Researcher: The target is acylphosphatase from Bacillaceae, and the starting binder is a nanobody.

Target sequence: MGIGLWKEVIDVKRYHAIVSGRVQGVGFRFQAQMNAQTHDLTGWVRNKSNGDVELEIQGDPKNIETFFESLHTLRFPAKIKHIEQNEKEPLPHEKKFVIYH

Starting nanobody, numbered sequentially along the chain: EVQLVESGGGLVQPGGSLRLSCAASGFTVSTSTMAWFRQAPGKEREGVSGINEERGWTYYADSVKGRFTISSDNAKNTVYLQMNSLRPEDTAVYYCARRADNRFGIFTAEYFDYWGKGTLVTVSS

Modelled complex:
Amino acid sequence: MGIGLWKEVIDVKRYHAIVSGRVQGVGFRFQAQMNAQTHDLTGWVRNKSNGDVELEIQGDPKNIETFFESLHTLRFPAKIKHIEQNEKEPLPHEKKFVIYH
Amino acid sequence: EVQLVESGGGLVQPGGSLRLSCAASGFTVSTSTMAWFRQAPGKEREGVSGINEERGWTYYADSVKGRFTISSDNAKNTVYLQMNSLRPEDTAVYYCARRADNRFGIFTAEYFDYWGKGTLVTVSS
Repeated sequence: MGIGLWKEVIDVKRYHAIVSGRVQGVGFRFQAQMNAQTHDLTGWVRNKSNGDVELEIQGDPKNIETFFESLHTLRFPAKIKHIEQNEKEPLPHEKKFVIYH
Repeated sequence: EVQLVESGGGLVQPGGSLRLSCAASGFTVSTSTMAWFRQAPGKEREGVSGINEERGWTYYADSVKGRFTISSDNAKNTVYLQMNSLRPEDTAVYYCARRADNRFGIFTAEYFDYWGKGTLVTVSS
């Protein structure tokens, strides 16, 4: 019985976020997907009709923090004005981060 | 010296409203990650809402989303929590907290290292 059993109980969190600013038509959803994959996060991202981007992100809390920090490194013309975030219940068996069209 | 002083707590009926204030000194609120936490008797301290105005970030616990609004006033170096549609379950001591490294995205008490003494909110008939 190794220490590995204890470390395999991963603290998994899930968050919903609304991202406002110049975030549609600028590659934002693709970058969000790439950043999520890089940090072993699952969830989804979509454009909203009001110009915002909506996402949910799930995984290790430290990686989620890095994900949100990485969103602020977008280059012109992308520009985040605001992120409104709230916690959600994790989903079982989510395997990917997908873009919804 | 960093100080956080909460005020605005009190007794209110269900469905009522209160506005909490957190007056800060020793640092600039608008460039910091600030949060409200609460602790009900016999319960662990839980996150309620957070703000980092410079980073353009706000956070709400699911239980308060749509009822509570966090904001800040740079001229007064103060963070506010507007609490509407209050319920008995909102009864708690409310704490203002600062996260020293100015990061966001995680909302757990262990990441906050400056705390006020709290202000009591009681929601009761």

The structures and the binding outcomes here are all computed, none measured, so each effect is a forecast from a model. The first trial is G105M, in CDR3. What does Gly105 do in the starting design, and what does the replacement change?

Modeller: Gly105 has no side chain to offer, but its backbone hydrogen-bonds to the target's Gln85. G105M is predicted to bind worse than the starting design, which remains the running best. Met105 does reach the target's Tyr15, Glu65, Phe68 and Gln85, but the glycine's backbone bond goes, as does a hydrogen bond from binder Trp57 to the same Gln85. The likely reason is that new greasy contact doesn't repay the lost polar ones.

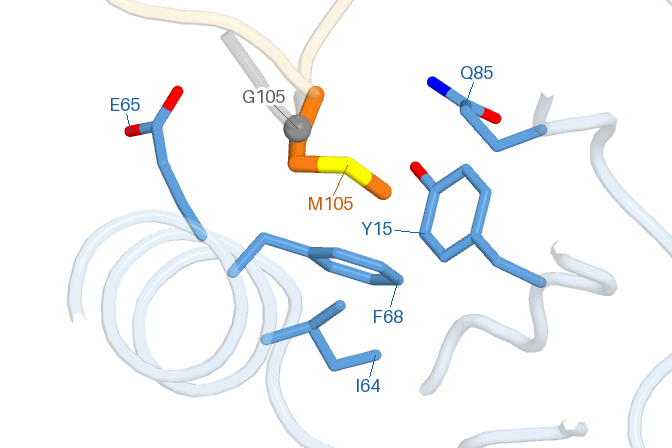
Replacement G105M, with the old side chain in gray, the new one in orange and target residues including Tyr15, Glu65, Phe68 and Gln85 in blue. Here and below, any dashes link polar atoms that lie close in one sampled model; the text follows the consensus of the predictions, so the two can differ.

Researcher: The next trial is G105M/F107Y, again made on the starting design. What does Phe107 contribute?

Modeller: Very little: this CDR3 residue only grazes the target's Tyr15. The pair is predicted to be deleterious, so the starting design stays in place. Met105 now has only slight contact with target Glu65 and Gln85, and Tyr107 only slight contact with Gln85. Binder Trp57 swaps its hydrogen bond to Gln85 for one to target His72. Probably neither new side chain finds enough surface to make up for what Gly105 gave.

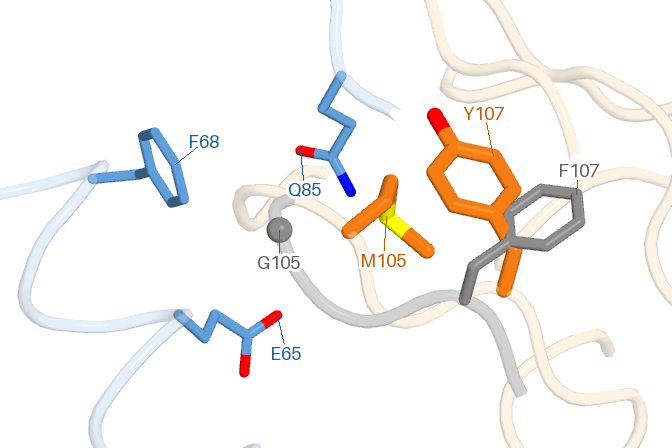
Replacements G105M/F107Y beside the target's Glu65, Phe68 and Gln85.

Researcher: Now G105M/F107Y/A109R, so the same pair plus a change at Ala109, also in CDR3. Does Ala109 touch the target?

Modeller: Not consistently. The triple replacement is predicted to improve binding, and it becomes the running best. Met105 lies against the target's Tyr15 and Glu65, Tyr107 settles on target Pro61, and binder Arg103 extends its contact to target Glu69. Trp57's bond to Gln85 is still missing, so that loss alone doesn't decide the matter. Arg109 is the only difference from the previous trial, yet it makes no steady contact itself. Its positive charge near an acidic patch may help at a distance, but that is a tentative reading.

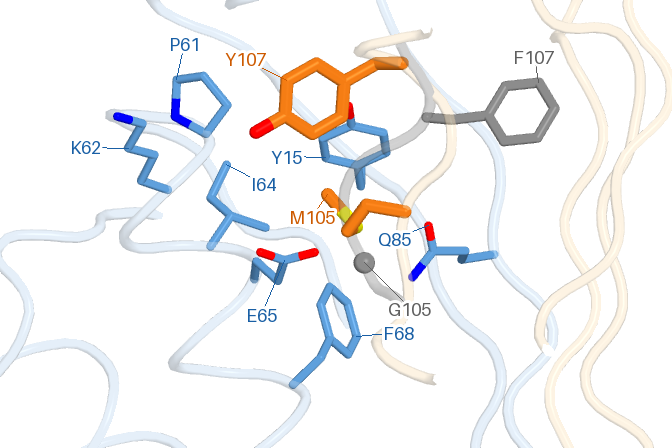
Replacements G105M/F107Y, from the trial that also includes A109R, near the target's Tyr15, Pro61, Glu65 and Gln85.

Researcher: With those three carried forward, the trial is G56L/F104L/Y107M. What do the old residues hold?

Modeller: Gly56, in CDR2, uses its backbone to hydrogen-bond with the target's His82 and Ile83. Phe104, in CDR3, covers target Phe68 and His72, with a backbone hydrogen bond to Glu69. Tyr107 rests on Pro61. Together the replacements are predicted to impair binding, and the running best is unchanged. Leu56 touches target Lys81 and keeps the Ile83 bond but not the His82 one; Leu104 touches only Glu69; Met107 has no steady contact. The loss of two aromatic rings is a plausible cause, though the trial can't divide the blame.

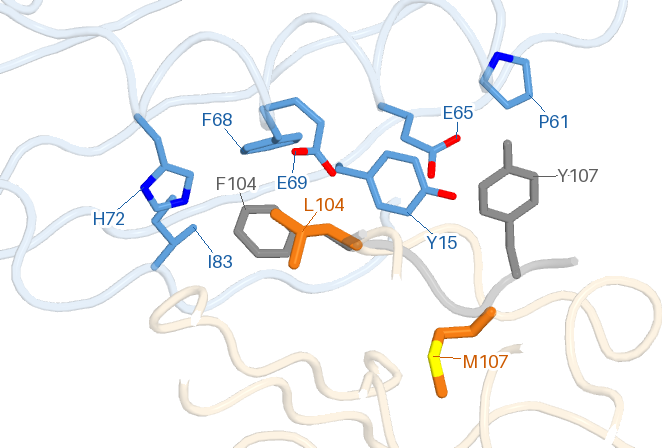
Replacements F104L/Y107M near the target's Pro61, Phe68, Glu69 and His72.

Researcher: Next is Y59K, a single replacement in CDR2. Where does Tyr59 sit?

Modeller: It lies across the target's Tyr15, Gln85 and Asn86. Y59K is predicted to destabilize the complex severely, and it is not carried forward. The model no longer places the binder reliably, so there are no new contacts to interpret. Lysine has no aromatic ring to spread over those residues, which probably matters most.

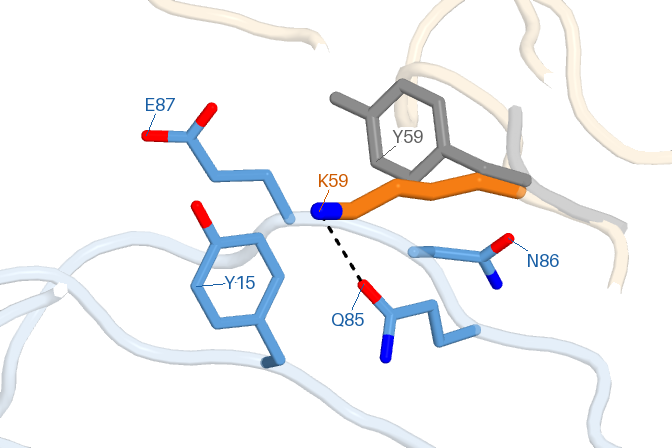
Replacement Y59K beside the target's Tyr15, Gln85, Asn86 and Glu87.

Researcher: What about R99K/F104R, both in CDR3?

Modeller: Arg99 forms a salt bridge with the target's Glu65, while Phe104 has the contacts with Phe68, His72 and Glu69 already described. This pair is strongly disfavored by the calculation, and the running best holds. Again the predicted pose can't be trusted. R99K keeps the positive charge, whereas F104R puts a charge where an aromatic ring had met target Phe68, so the second change is the easier one to suspect. The trial doesn't separate them.

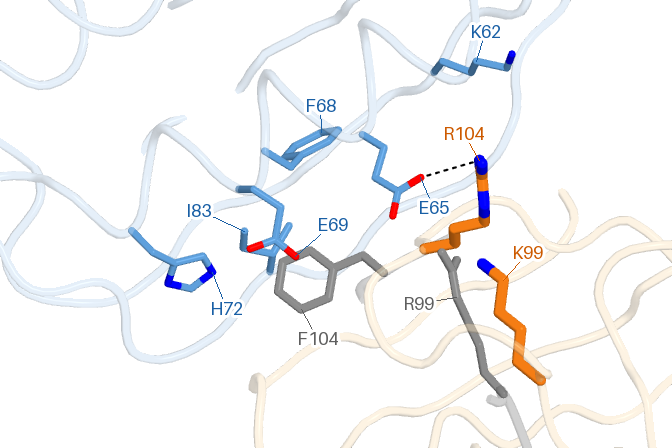
Replacements R99K/F104R near the target's Glu65, Phe68, Glu69 and His72.

Researcher: Then R55Y/Y107F. Arg55 is in CDR2; what is its partner?

Modeller: The target's Glu69, through a salt bridge. Tyr107 still rests on Pro61. The pair is predicted to bind far worse, so neither replacement is kept. Tyr55 moves onto target His72, and Phe107 merely brushes Tyr15. Binder Arg103 picks up a salt bridge with Glu69, but that doesn't rescue the prediction. A neutral tyrosine can't replace the charge pairing of Arg55, a likely part of the loss, with Y107F possibly adding to it.

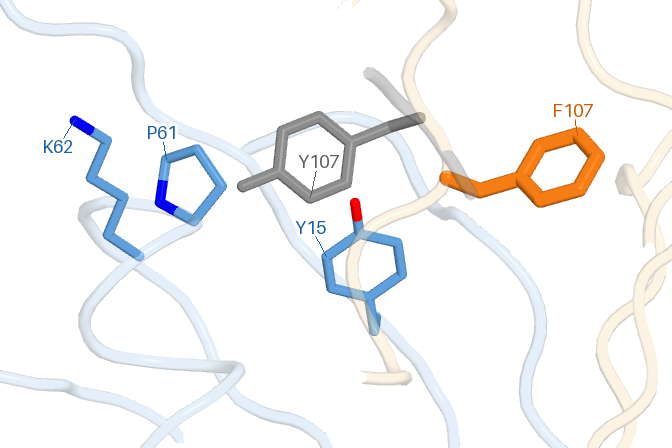
Replacement Y107F, from the trial that also includes R55Y, near the target's Tyr15, Pro61 and Lys62.

Researcher: Consider Y107L/Y111R. What does Tyr111 do at the other end of that stretch of CDR3?

Modeller: It has only a marginal contact with the target's Lys62, while Tyr107 sits on Pro61. The two replacements are predicted to be deleterious, and the running best stays. Arg111 does gain a salt bridge with target Glu65, but Leu107 has no steady contact, and Met105 loses its hold on Tyr15. Glu65 is already paired with binder Arg99 and Arg103, so a further arginine may add little there.

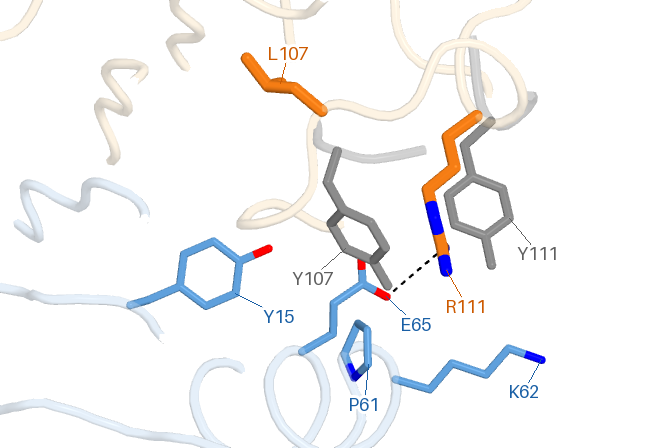
Replacements Y107L/Y111R near the target's Tyr15, Pro61, Lys62 and Glu65.

Researcher: The next trial is G56E/R99K/Y111F. How does the calculation treat it?

Modeller: The starting points are Gly56's backbone bonds to the target's His82 and Ile83, Arg99's salt bridge with Glu65, and Tyr111's faint touch on Lys62. The combination is predicted to be strongly deleterious and is dropped. No dependable pose comes out, so the new contacts are unknown. Glutamate brings bulk to a spot where glycine had none, which may be a problem, but three changes at once leave the cause open.

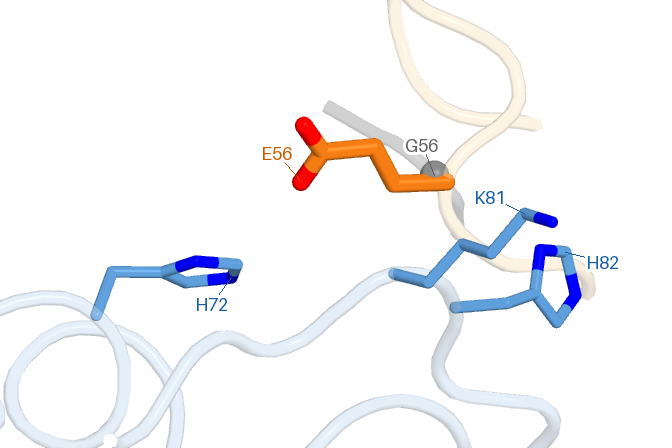
Replacement G56E, laid onto the earlier design's pose, beside the target's His72, Lys81 and His82.

Researcher: R103N is a single replacement in CDR3. What would it alter?

Modeller: Arg103 has a salt bridge with the target's Glu65 and also lies against Glu69. R103N is predicted to impair binding, leaving the running best as it was. Asn103 still hydrogen-bonds to Glu65 but loses Glu69, and binder Phe104 slips off His72. A few small contacts appear elsewhere without reversing the result. Asparagine is shorter and uncharged, so it can't form a salt bridge with the acidic pair.

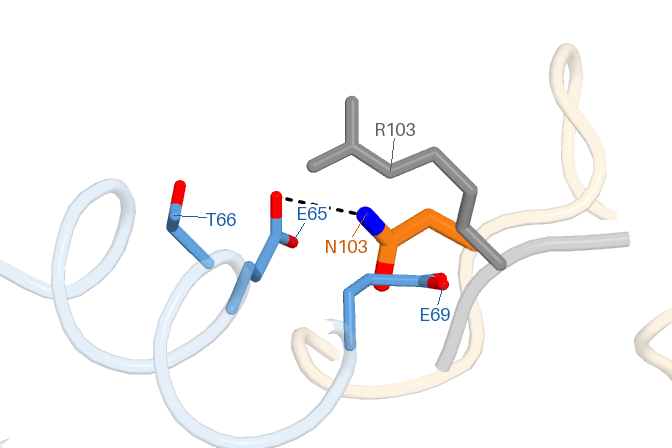
Replacement R103N beside the target's Glu65, Thr66 and Glu69.

Researcher: Next comes F104Y/Y111F. What is at stake?

Modeller: Phe104 covers the target's Phe68 and His72 and has a backbone bond to Glu69; Tyr111 just reaches Lys62. The pair is favored by the calculation and joins the running best. Tyr104 keeps its contact with Phe68 and gains a hydrogen bond to His72, although the backbone bond to Glu69 goes. Phe111 has no steady contact. Tyrosine keeps the ring and adds a polar group, which may explain the gain, but the two replacements were not tested apart.

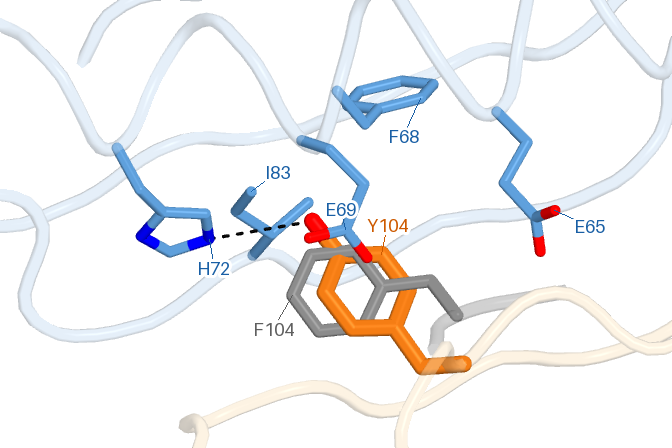
Replacement F104Y, from the trial that also includes Y111F, near the target's Phe68, Glu69 and His72.

Researcher: On that updated design, the trial is G56L/T58V/Y107F. What does Thr58 do?

Modeller: This CDR2 residue hydrogen-bonds to the target's His82 and lies against it, while its backbone pairs with Ile83 and Gln85. Gly56 has its usual backbone bonds, and Tyr107 now covers both Pro61 and Lys62. The trio is predicted to destabilize the complex greatly, so it goes no further. Val58 keeps the backbone pairing but not the hydrogen bond to His82; Leu56 again loses its own bond to His82; Phe107 has no steady contact. Losing polar groups at 58 and 107 is a reasonable suspect, with no way to rank the three.

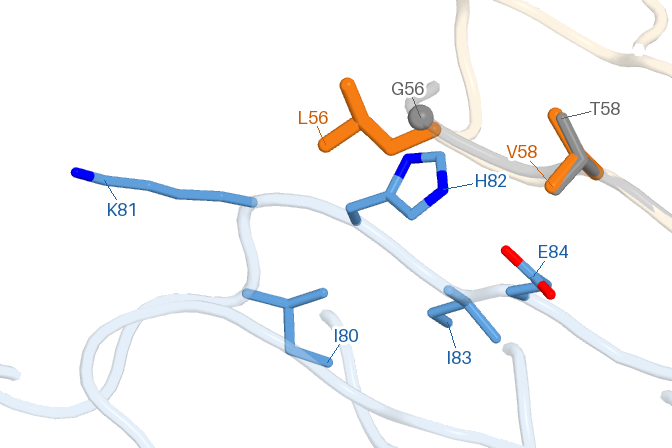
Replacements G56L/T58V near the target's Lys81, His82, Ile83 and Glu84.

Researcher: M105Y returns to a position already changed once. What does Met105 touch now?

Modeller: The target's Tyr15, Ile64 and Glu65. M105Y is predicted to bind much worse than the running best, which stands. Tyr105 keeps only a slight contact with Gln85, and binder Tyr107 loses Lys62. The bulkier, more rigid ring probably doesn't fit where the flexible methionine does.

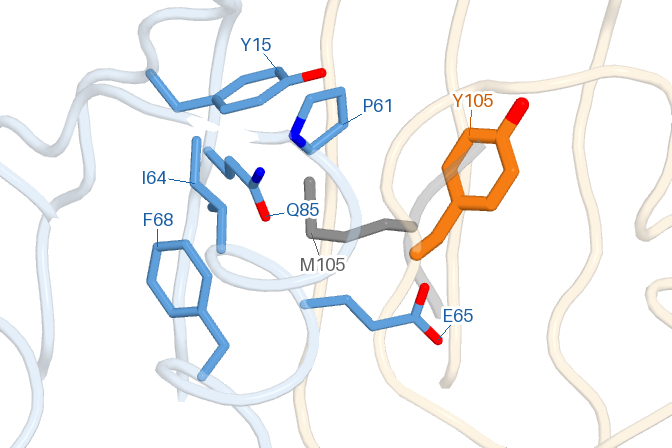
Replacement M105Y near the target's Tyr15, Ile64, Glu65 and Gln85.

Researcher: And G56S, a much smaller change at Gly56?

Modeller: The same backbone bonds to the target's His82 and Ile83 are in play. G56S is strongly disfavored by the calculation and is set aside. The model gives no reliable pose, so the contacts can't show why. One inference is that this spot has little room for any side chain, even a small one.

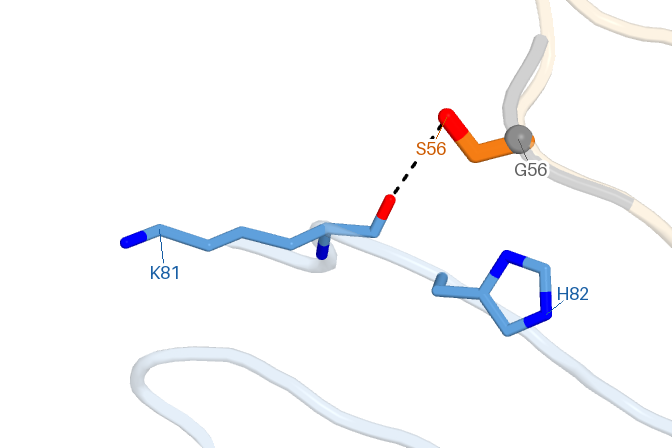
Replacement G56S beside the target's Lys81 and His82.

Researcher: Y59I swaps the aromatic ring for a branched aliphatic side chain. What does Tyr59 hold in the current design?

Modeller: The target's Tyr15, Gln85, Asn86 and Glu87, including a hydrogen bond to Glu87. Y59I is predicted to be highly deleterious, and Tyr59 is retained. Here the pose is clear: Ile59 still meets Tyr15 and Gln85 but loses Asn86 and Glu87. Isoleucine is smaller and has no polar group, which fits that loss.

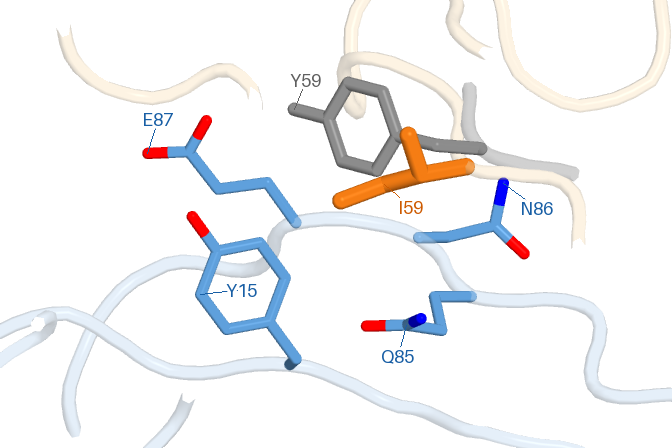
Replacement Y59I beside the target's Tyr15, Gln85, Asn86 and Glu87.

Researcher: Then Y59R, which offers a long, positively charged side chain to the same four residues?

Modeller: It is predicted to impair binding badly, so the running best keeps Tyr59. The arrangement of the complex becomes unreliable, and no new contacts can be read. Arginine is long and polar but lacks the aromatic ring, and a positive charge near target Glu87 evidently doesn't compensate in the model.

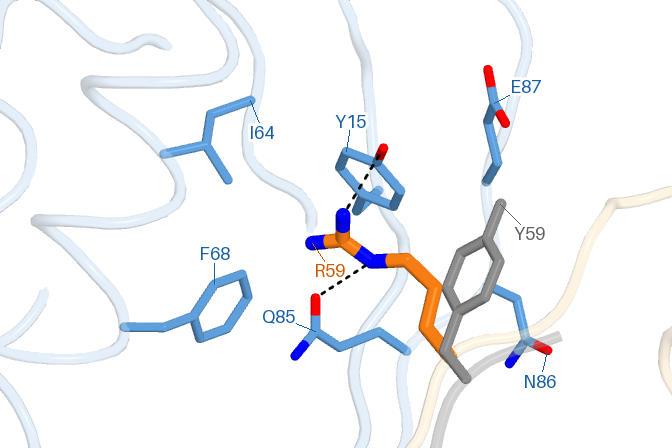
Replacement Y59R near the target's Tyr15, Gln85, Asn86 and Glu87.

Researcher: T108A is in CDR3. Does Thr108 meet the target at all?

Modeller: It has no steady contact. T108A is nonetheless predicted to be beneficial, and it is carried forward. Ala108 doesn't touch the target either, and no other contact shifts noticeably, so the interface offers no explanation.

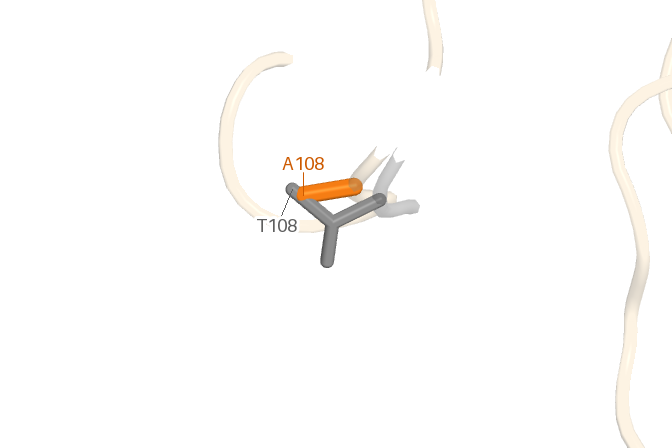
Replacement T108A, with no target residue close enough to be drawn.

Researcher: Now T58I/R99G, one replacement in each of two loops?

Modeller: Thr58 has its hydrogen bond to the target's His82 and its backbone pairing with Ile83 and Gln85; Arg99 has its salt bridge with Glu65. The pair is predicted to destabilize the complex strongly, and it is rejected. The pose is not dependable. Isoleucine can't make the side-chain hydrogen bond, and glycine can't make the salt bridge, so either loss could contribute.

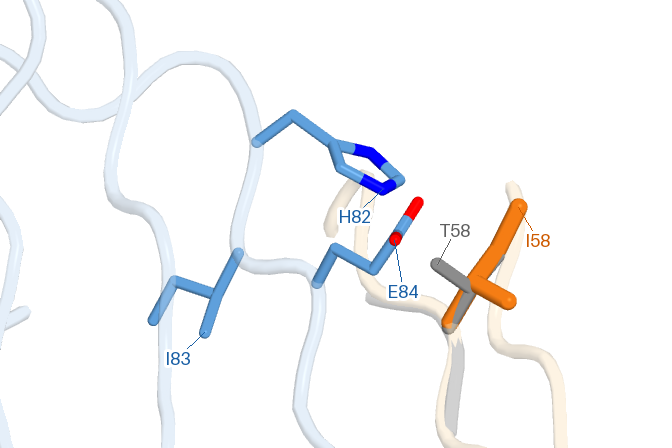
Replacement T58I, laid onto the earlier design's pose, near the target's His82, Ile83 and Glu84.

Researcher: Which design is best overall?

Modeller: The one that ends with T108A. It carries F104Y/G105M/F107Y/T108A/A109R/Y111F relative to the start, and it is predicted to bind far better than the starting design.

Best design: EVQLVESGGGLVQPGGSLRLSCAASGFTVSTSTMAWFRQAPGKEREGVSGINEERGWTYYADSVKGRFTISSDNAKNTVYLQMNSLRPEDTAVYYCARRADNRYMIYAREFFDYWGKGTLVTVSS

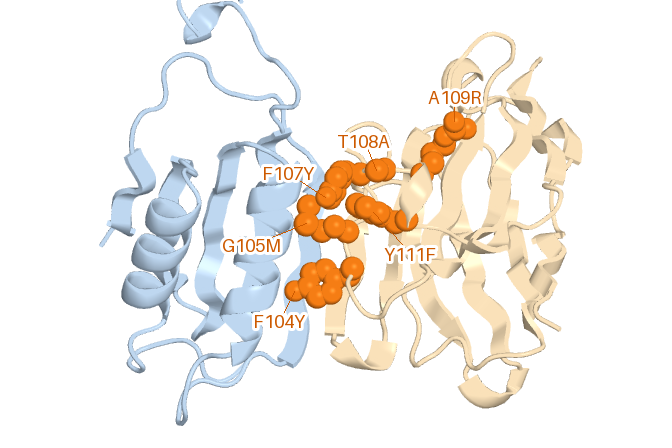
The whole final complex, with the target in pale blue, the binder in pale orange and the side chains that differ from the start as orange spheres.

Researcher: So what does this target want from a binder?

Modeller: The predictions favor a binder that does two jobs. CDR2 lines up along the target's strand residues His82 to Glu87, and CDR3 covers the helix residues from Pro61 to His72.

In CDR2, position 59 gives the clearest lesson: keep tyrosine, since lysine, isoleucine and arginine each fail badly alone. Position 56 favors glycine. Serine alone is heavily penalized, and leucine and glutamate appear only in losing combinations. Thr58, with its hydrogen bond to His82, and Arg55, with its salt bridge to Glu69, also look worth keeping, though their replacements were tried only alongside others.

In CDR3, the acidic residues Glu65 and Glu69 call for positive charge. Arg103 is supported by a single replacement; Arg99 is supported less directly. Position 104 appears to want an aromatic side chain, ideally one that can also hydrogen-bond to His72. Position 107 seems to suit tyrosine, resting on Pro61 and Lys62. At 105, methionine is favored only in company: alone it is predicted to hurt, and tyrosine there is much worse.

The things to avoid are side chains at 56, loss of the ring at 59 and loss of charge at 103. Arg109 and Ala108 are reminders that a predicted gain can come from residues with no steady contact, where the reason remains uncertain.